Antibody replacements against a VRR-NUC domain-containing protein

A histidine flanked by an asparagine and a pair of aspartates marks a loop of the VRR-NUC domain-containing protein, the target of the antibody Fv examined here. All structures and binding outcomes below were computed, and none was measured by experiment.

Target sequence: MKEYTDPNPLERDFQAWLIKYAKRRGWLAQKLVSQSANGWPDVLLLRAGRVILIEAKTPLGELSGNQRIRHREILAHGGEVYCFNHDDRVAVMRLLH

Starting design: VH: EVQLVESGGGLVQPGGSLRLSCAASGFTIYIRSLHWVRQAPGKGLEWVGWINLQIDFIDYADSVKGRFTISADTSKNTAYLQMNSLRAEDTAVYYCARLNYSAGYWGQGTLVTVSS VL: DIQMTQSPSSLSASVGDRVTITCRASQDVDYSLAWYQQKPGKAPKLLIYSSDYKASGVPSRFSGSGSGTDFTLTISSLQPEDFATYYCQQYYSLPYTFGQGTKVEIK

Co-folded model of the target and the binder:
Amino acid sequence: MKEYTDPNPLERDFQAWLIKYAKRRGWLAQKLVSQSANGWPDVLLLRAGRVILIEAKTPLGELSGNQRIRHREILAHGGEVYCFNHDDRVAVMRLLH
Amino acid sequence: EVQLVESGGGLVQPGGSLRLSCAASGFTIYIRSLHWVRQAPGKGLEWVGWINLQIDFIDYADSVKGRFTISADTSKNTAYLQMNSLRAEDTAVYYCARLNYSAGYWGQGTLVTVSS
Amino acid sequence: DIQMTQSPSSLSASVGDRVTITCRASQDVDYSLAWYQQKPGKAPKLLIYSSDYKASGVPSRFSGSGSGTDFTLTISSLQPEDFATYYCQQYYSLPYTFGQGTKVEIK
């Protein structure tokens, strides 16, 4: 399978939008960059004791193998994790209200 | 390759019921919103409703609220549109779609005709 | 609900013409605006998203512009395969809503 060959700057813009929107709604928002652990979500959100991890892009609408493993681990420890991209603005706004 | 295939359309009398299916492949319906959109013959597009399984949320257009029910079976990677109390104005081709600004995937549509 | 109004409802044009279709939202939808092309008997096909980004495989003659409430789809040099109906759609808030459509016909 070819990698996505038409880079979509909106994936980068979506992550920026997500962080900005979350901050406006009172979330501590942190981009998780340069992580050594494969498959960890891109963004951490914290508000009033609620911690949400968000995978901010998935080029073909599926989690990678490593991402699936991490999502299962996070859920198994009672964590909250979602996979959103630039297509999910409405779902994000509803989740983070 | 992402595909959406609708089925279950047909002829039904007013007041009747019909269930449409949307079988998805190439992605997992749990991680993406699915929308139902309809188009009456010779008319424009009308959003019917959507389901987002990650946030466990379903919503409907006012024109169908209370009569139509959207559901999904993740084990079959399939969404459903249950249509009850059908009216003549529900006659349309029904599409399921990923209606998002980066990956607009639509099924071929399935025709529902509500007529005496 | 956010109402989307397209103009014109139909137009006639020749191959090679520049075609402009407008779409007005009743409320601010930021950049959350898509354009679709539909040919008879077919599902709609995404052309433009986020107001001015072309979908994969869409020819360079298609372009979009605008933000807020006023949006434009432009076909710079109309081709035989471009005779179709075009719809705008907002995805800023639910319910998602479509314009009434613009039919582009051969002159």

HC and LC denote the binder's heavy and light chains, each numbered sequentially rather than by an antibody convention. Every variant was made from the running best and compared with it, beginning with the starting design, which had no reliably modelled position on the target.

1. With isoleucine in place of HC Gln54, in CDR-H2, the variant ranked lower than the starting design. The replacement exchanged an amide capable of hydrogen bonding for a branched hydrocarbon. Neither design could be placed on the target with confidence, so contacts could not explain the result.

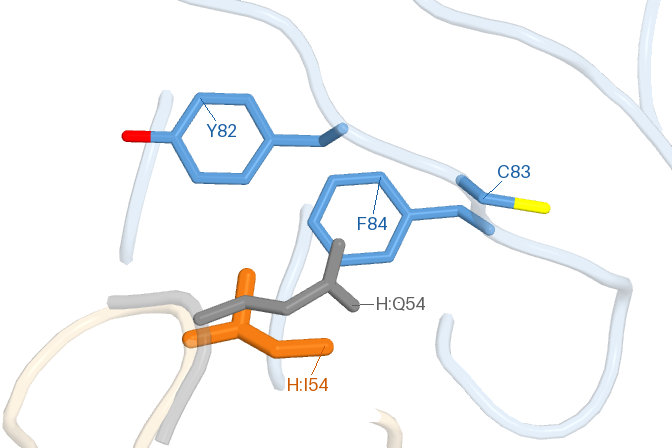
Isoleucine (orange, new) in place of HC Gln54 (gray, old), with target Tyr82, Cys83 and Phe84 (blue). The close-ups each come from a single predicted structure, whose polar contacts are dashed; the text follows the consensus of the predictions, so the two can differ.

2. Asparagine in place of LC Tyr53, in CDR-L2, was predicted to be tolerated, leaving the rank about the same. The smaller side chain only grazed target Pro9 and Leu10, and the tyrosine had no dependable contacts for comparison. The starting design remained the running best.

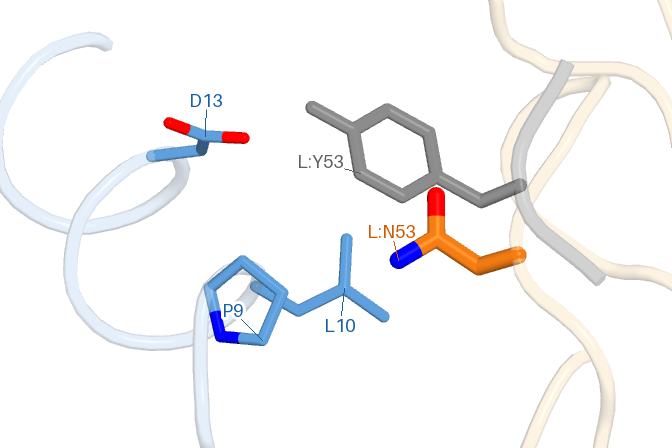
Asparagine in place of LC Tyr53, with target Pro9, Leu10 and Asp13.

3. Leucine in place of HC Arg32, in CDR-H1, was predicted to be damaging. It removed a positive charge and the side chain's hydrogen-bond donors. The binding mode was uncertain both before and after, so the loss could not be traced to an interaction.

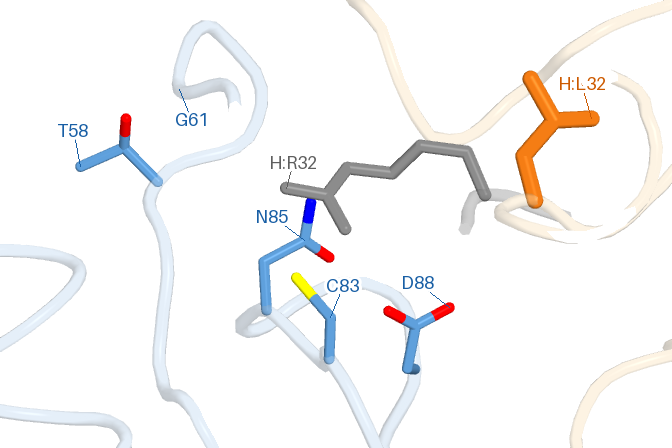
Leucine in place of HC Arg32, with target Thr58, Gly61, Cys83, Asn85 and Asp88.

4. With lysine in place of HC Phe27, also in CDR-H1, predicted affinity fell. Again, neither complex was well defined. An aromatic residue here often supports the fold of the loop, which a flexible, charged side chain may have done less well.

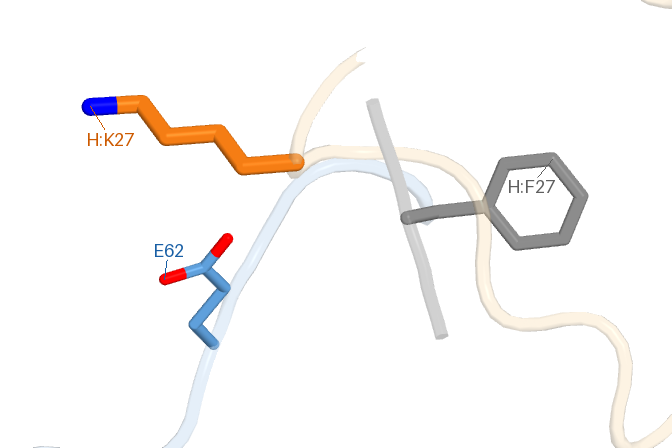
Lysine in place of HC Phe27, with target Glu62 and the earlier binder superimposed on the new pose.

5. Lysine in place of LC Tyr31, in CDR-L1, was predicted to be advantageous, and this variant became the running best. The tyrosine's position relative to the target had been uncertain, and the lysine found no consistent partner there. Any benefit was presumably indirect, perhaps through the charge or shape of the loop.

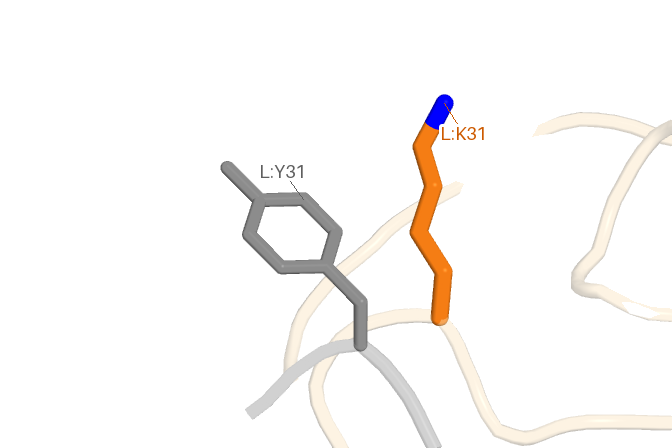
Lysine in place of LC Tyr31, with no target residue near enough to be drawn.

6. Phenylalanine in place of HC Tyr105, in CDR-H3, left predicted affinity essentially unchanged and was not kept. The tyrosine had brushed target Leu60, whereas phenylalanine made no lasting contact. The hydroxyl therefore seemed to contribute little at this edge of the interface.

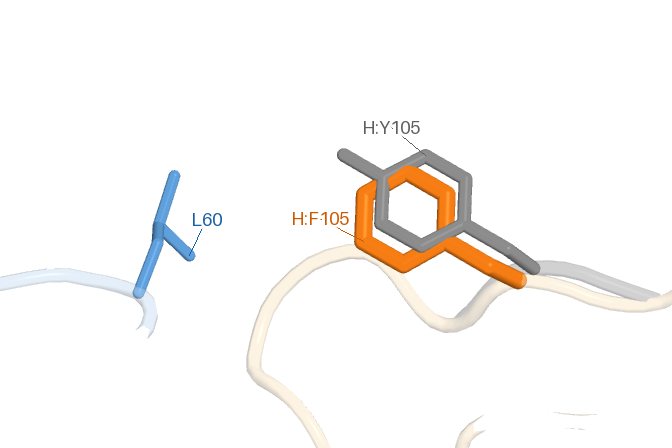
Phenylalanine in place of HC Tyr105, with target Leu60.

7. With phenylalanine in place of LC Leu94, in CDR-L3, the variant ranked far lower. Leucine had rested against Val90 in a target helix, and after the replacement the complex could no longer be modelled reliably. Both side chains are hydrophobic, which suggested that the larger, rigid ring was a poor fit for the space.

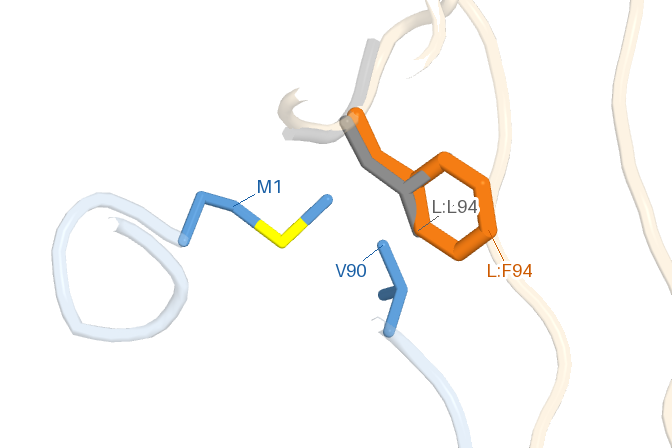
Phenylalanine in place of LC Leu94, with target Met1 and Val90.

8. Lysine in place of HC Arg32 was predicted to be damaging. In the running best, arginine formed a hydrogen bond to the backbone of target Gly61, but lysine merely skimmed target Gly61, Glu62 and Asn85. HC Ser102 also lost its backbone and side-chain hydrogen bonds to target Asp87. Because the charge was preserved, hydrogen-bond geometry probably mattered more here than charge alone.

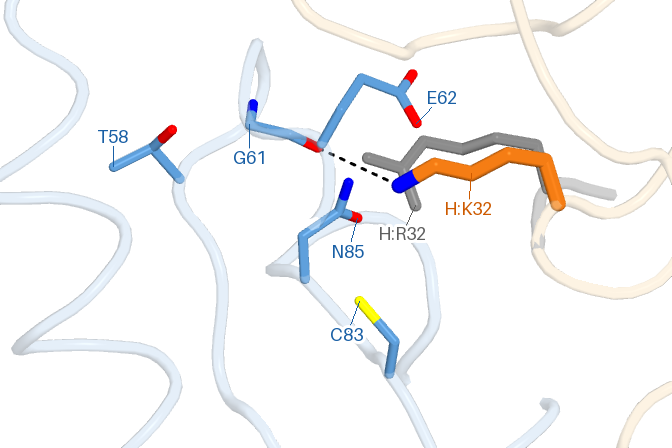
Lysine in place of HC Arg32, with target Thr58, Gly61, Glu62, Cys83 and Asn85.

9. With tyrosine in place of LC Ser32, in CDR-L1, predicted affinity rose. Serine had scarcely reached target Arg89, whereas tyrosine lay against both that residue and target His86. LC Tyr91 also gained a hydrogen bond to the same histidine. The broad ring probably filled a gap, offering a surface well suited to the flat groups of histidine and arginine. It joined LC Lys31 in the running best.

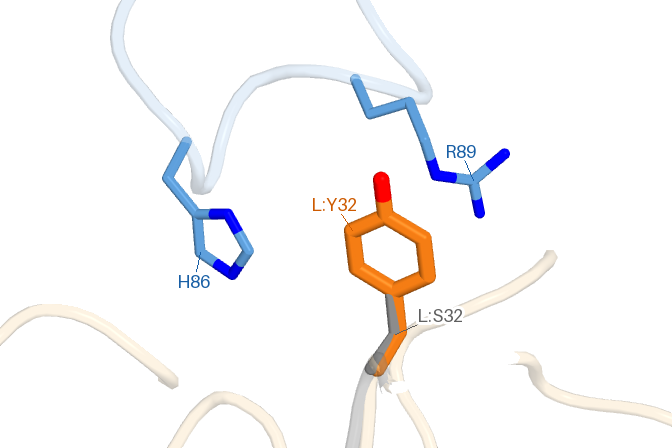
Tyrosine in place of LC Ser32, with target His86 and Arg89.

10. Leucine in place of HC Tyr101, in CDR-H3, was predicted to be tolerated, with no clear gain, and was not adopted. Tyrosine had lain against target Pro59, Asn85 and Asp87, with a hydrogen bond from its backbone to the aspartate. Leucine kept only the bond and packing with that aspartate, while HC Asn100 gained a hydrogen bond to the backbone of target Pro59. The new bond may have offset the lost packing.

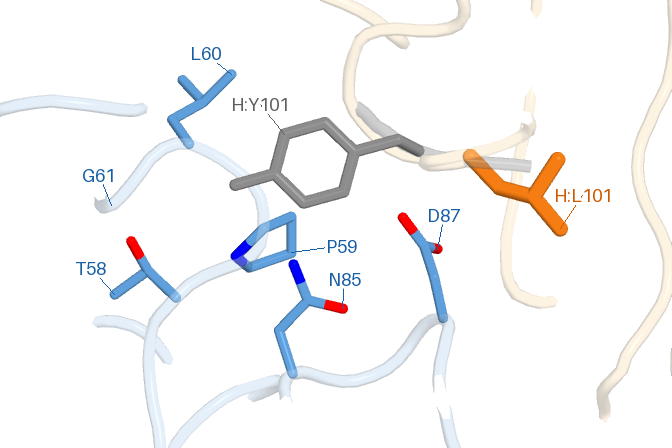
Leucine in place of HC Tyr101, with target Thr58 to Gly61, Asn85 and Asp87.

11. Isoleucine in place of LC Leu94 ranked about level with the running best, so leucine stayed. Either isomer nestled against target Val90, and in the variant HC Trp50 also met this valine. Taken with the phenylalanine result, this suggested that the position accepted different branching provided the side chain remained aliphatic and of similar size.

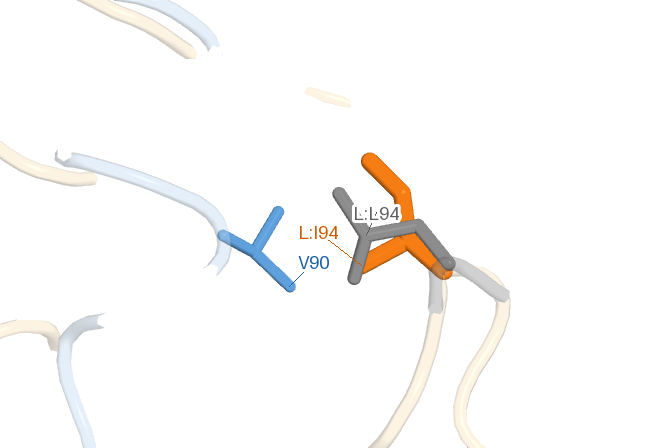
Isoleucine in place of LC Leu94, with target Val90.

12. With histidine in place of HC Asn52, in CDR-H2, the variant ranked higher and became the running best. Asparagine had made only glancing contact with target Asp88 and Ala91. Histidine hydrogen-bonded to that aspartate and pressed against target Phe84 and Ala91. Elsewhere, LC Tyr53 gained contact with target Tyr4, and the LC Tyr91 backbone formed a hydrogen bond to target Arg89. A ring that can both donate a hydrogen bond and pack apparently suited this patch, where an acid borders nonpolar residues.

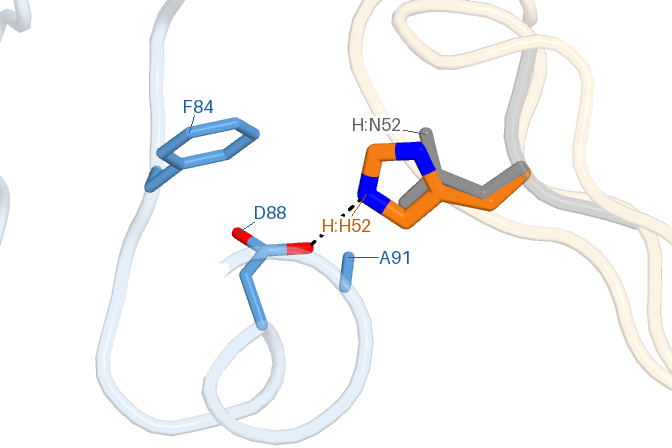
Histidine in place of HC Asn52, with target Phe84, Asp88 and Ala91.

13. Leucine in place of HC Tyr101, now alongside HC His52, again left predicted affinity about the same and was not retained. Both residues sat against target Pro59 and Asp87 and hydrogen-bonded to the aspartate through the binder's backbone, an interaction that needs no aromatic ring. The contact of LC Tyr53 with target Tyr4 and the bond from the LC Tyr91 backbone to target Arg89 disappeared without evident cost.

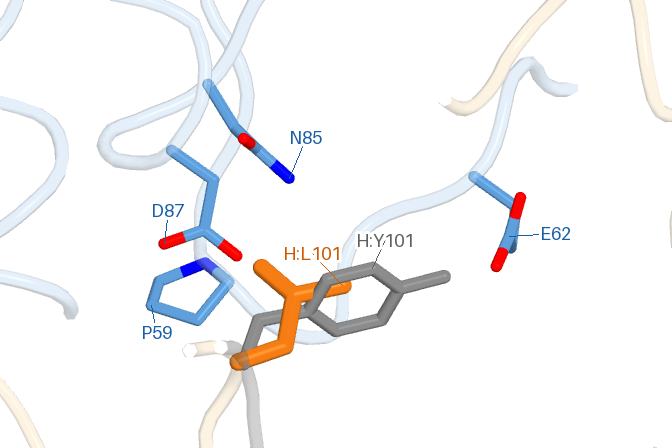
Leucine in place of HC Tyr101, with target Pro59, Glu62, Asn85 and Asp87.

14. Histidine in place of LC Tyr49, a framework residue, was predicted to be tolerated, and the running best stood. Tyrosine had leaned on target Leu10, while histidine had no persistent partner. LC Tyr32 and LC Tyr91 also lost their packing against target His86, and LC Tyr91 its hydrogen bond to it. The contacts did not explain the unchanged rank, although the result hinted that those with target His86 were dispensable.

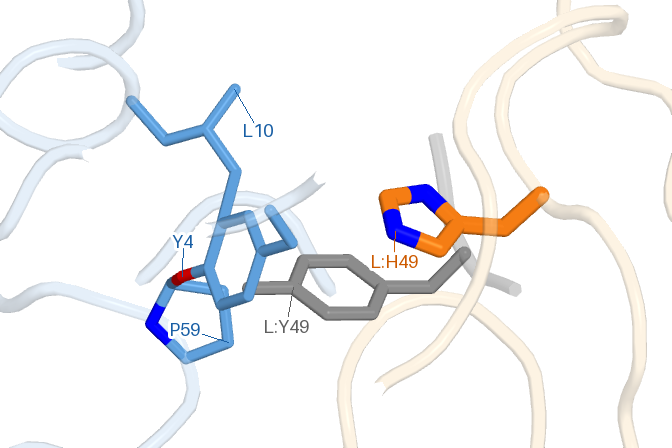
Histidine in place of LC Tyr49, with target Tyr4, Leu10 and Pro59.

15. Asparagine in place of HC Arg32 was predicted to be advantageous and was carried forward. By this stage, arginine only brushed target Gly61, Cys83 and Asn85. Asparagine restored the hydrogen bond to the target Gly61 backbone, and the backbone of HC Ile31 gained one to target Lys57. Packing was lost between HC His52 and target Phe84, LC Tyr53 and target Tyr4, and LC Lys54 and target Met1. The short amide may have let the loops meet more closely while supplying a bond that lysine had missed and a leucine side chain cannot form.

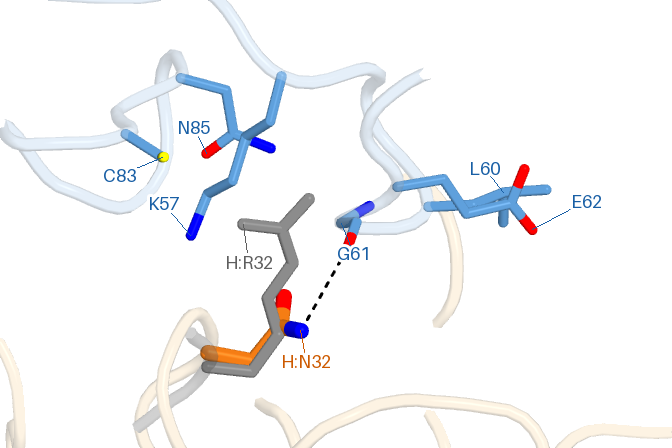
Asparagine in place of HC Arg32, with target Lys57, Leu60, Gly61, Glu62, Cys83 and Asn85.

16. With glycine in place of HC Ser102, in CDR-H3, predicted affinity held steady, and serine was retained. Serine had fitted against target Pro59 and hydrogen-bonded to its backbone, whereas glycine did not consistently engage the target. The contacts offered no reason why this loss went unpenalized.

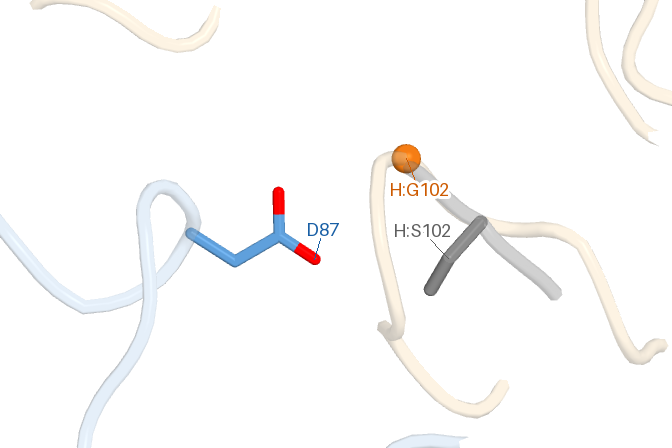
Glycine in place of HC Ser102, with target Asp87 and the earlier binder superimposed on the new pose.

The best design overall was variant 15, which carried LC Lys31, LC Tyr32, HC His52 and HC Asn32. It ranked far higher than the starting design, and its interface was predicted with confidence.

Final design: VH: EVQLVESGGGLVQPGGSLRLSCAASGFTIYINSLHWVRQAPGKGLEWVGWIHLQIDFIDYADSVKGRFTISADTSKNTAYLQMNSLRAEDTAVYYCARLNYSAGYWGQGTLVTVSS VL: DIQMTQSPSSLSASVGDRVTITCRASQDVDKYLAWYQQKPGKAPKLLIYSSDYKASGVPSRFSGSGSGTDFTLTISSLQPEDFATYYCQQYYSLPYTFGQGTKVEIK

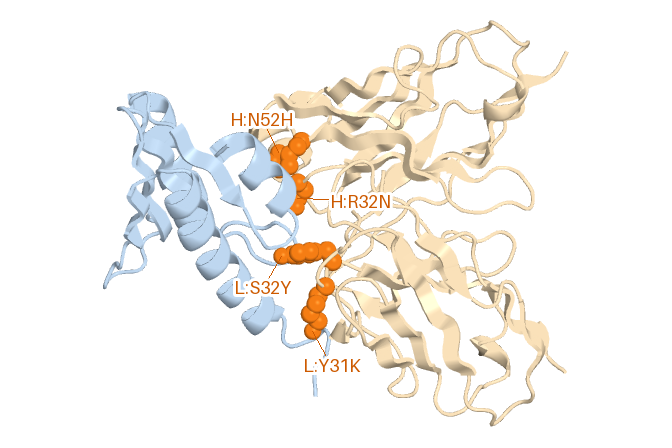
The whole final complex, with the target in pale blue, the binder in pale orange and the side chains that differ from the start as orange spheres.

Along the target loop from Lys57 to Gly61, the predictions favored hydrogen bonding, largely to the backbone. HC Asn32 bonded to the backbone of target Gly61, HC Arg98 to that of Leu60 and HC Ser102 to that of Pro59, while the HC Ile31 backbone engaged target Lys57. Other polar links joined HC His52 to target Asp88, HC Gln54 to the target Cys83 backbone and HC Tyr101 to target Glu11.

Around the target helix from Arg89 to Leu95, the predictions favored rings and aliphatic groups of fitting size. LC Tyr32 covered target His86 and Arg89, and the backbones of LC Tyr91 and LC Tyr92 bonded to that arginine. LC Leu94 and HC Trp50 met target Val90, while HC Ile55 lay against target Tyr82, Ala91, Arg94 and Leu95, joined at Arg94 by HC Phe57. LC Tyr49, LC Ser50 and LC Tyr53 formed a separate patch on target Leu10.

The preferred choices were thus a short amide at HC 32, a hydrogen-bonding ring at HC 52, an aromatic residue at LC 32, leucine or isoleucine at LC 94 and, for unclear reasons, lysine at LC 31. HC 101, 102 and 105 and LC 49 and 53 tolerated the replacements tried. The predictions disfavored leucine or lysine at HC 32, isoleucine at HC 54, lysine at HC 27 and, most strongly, phenylalanine at LC 94.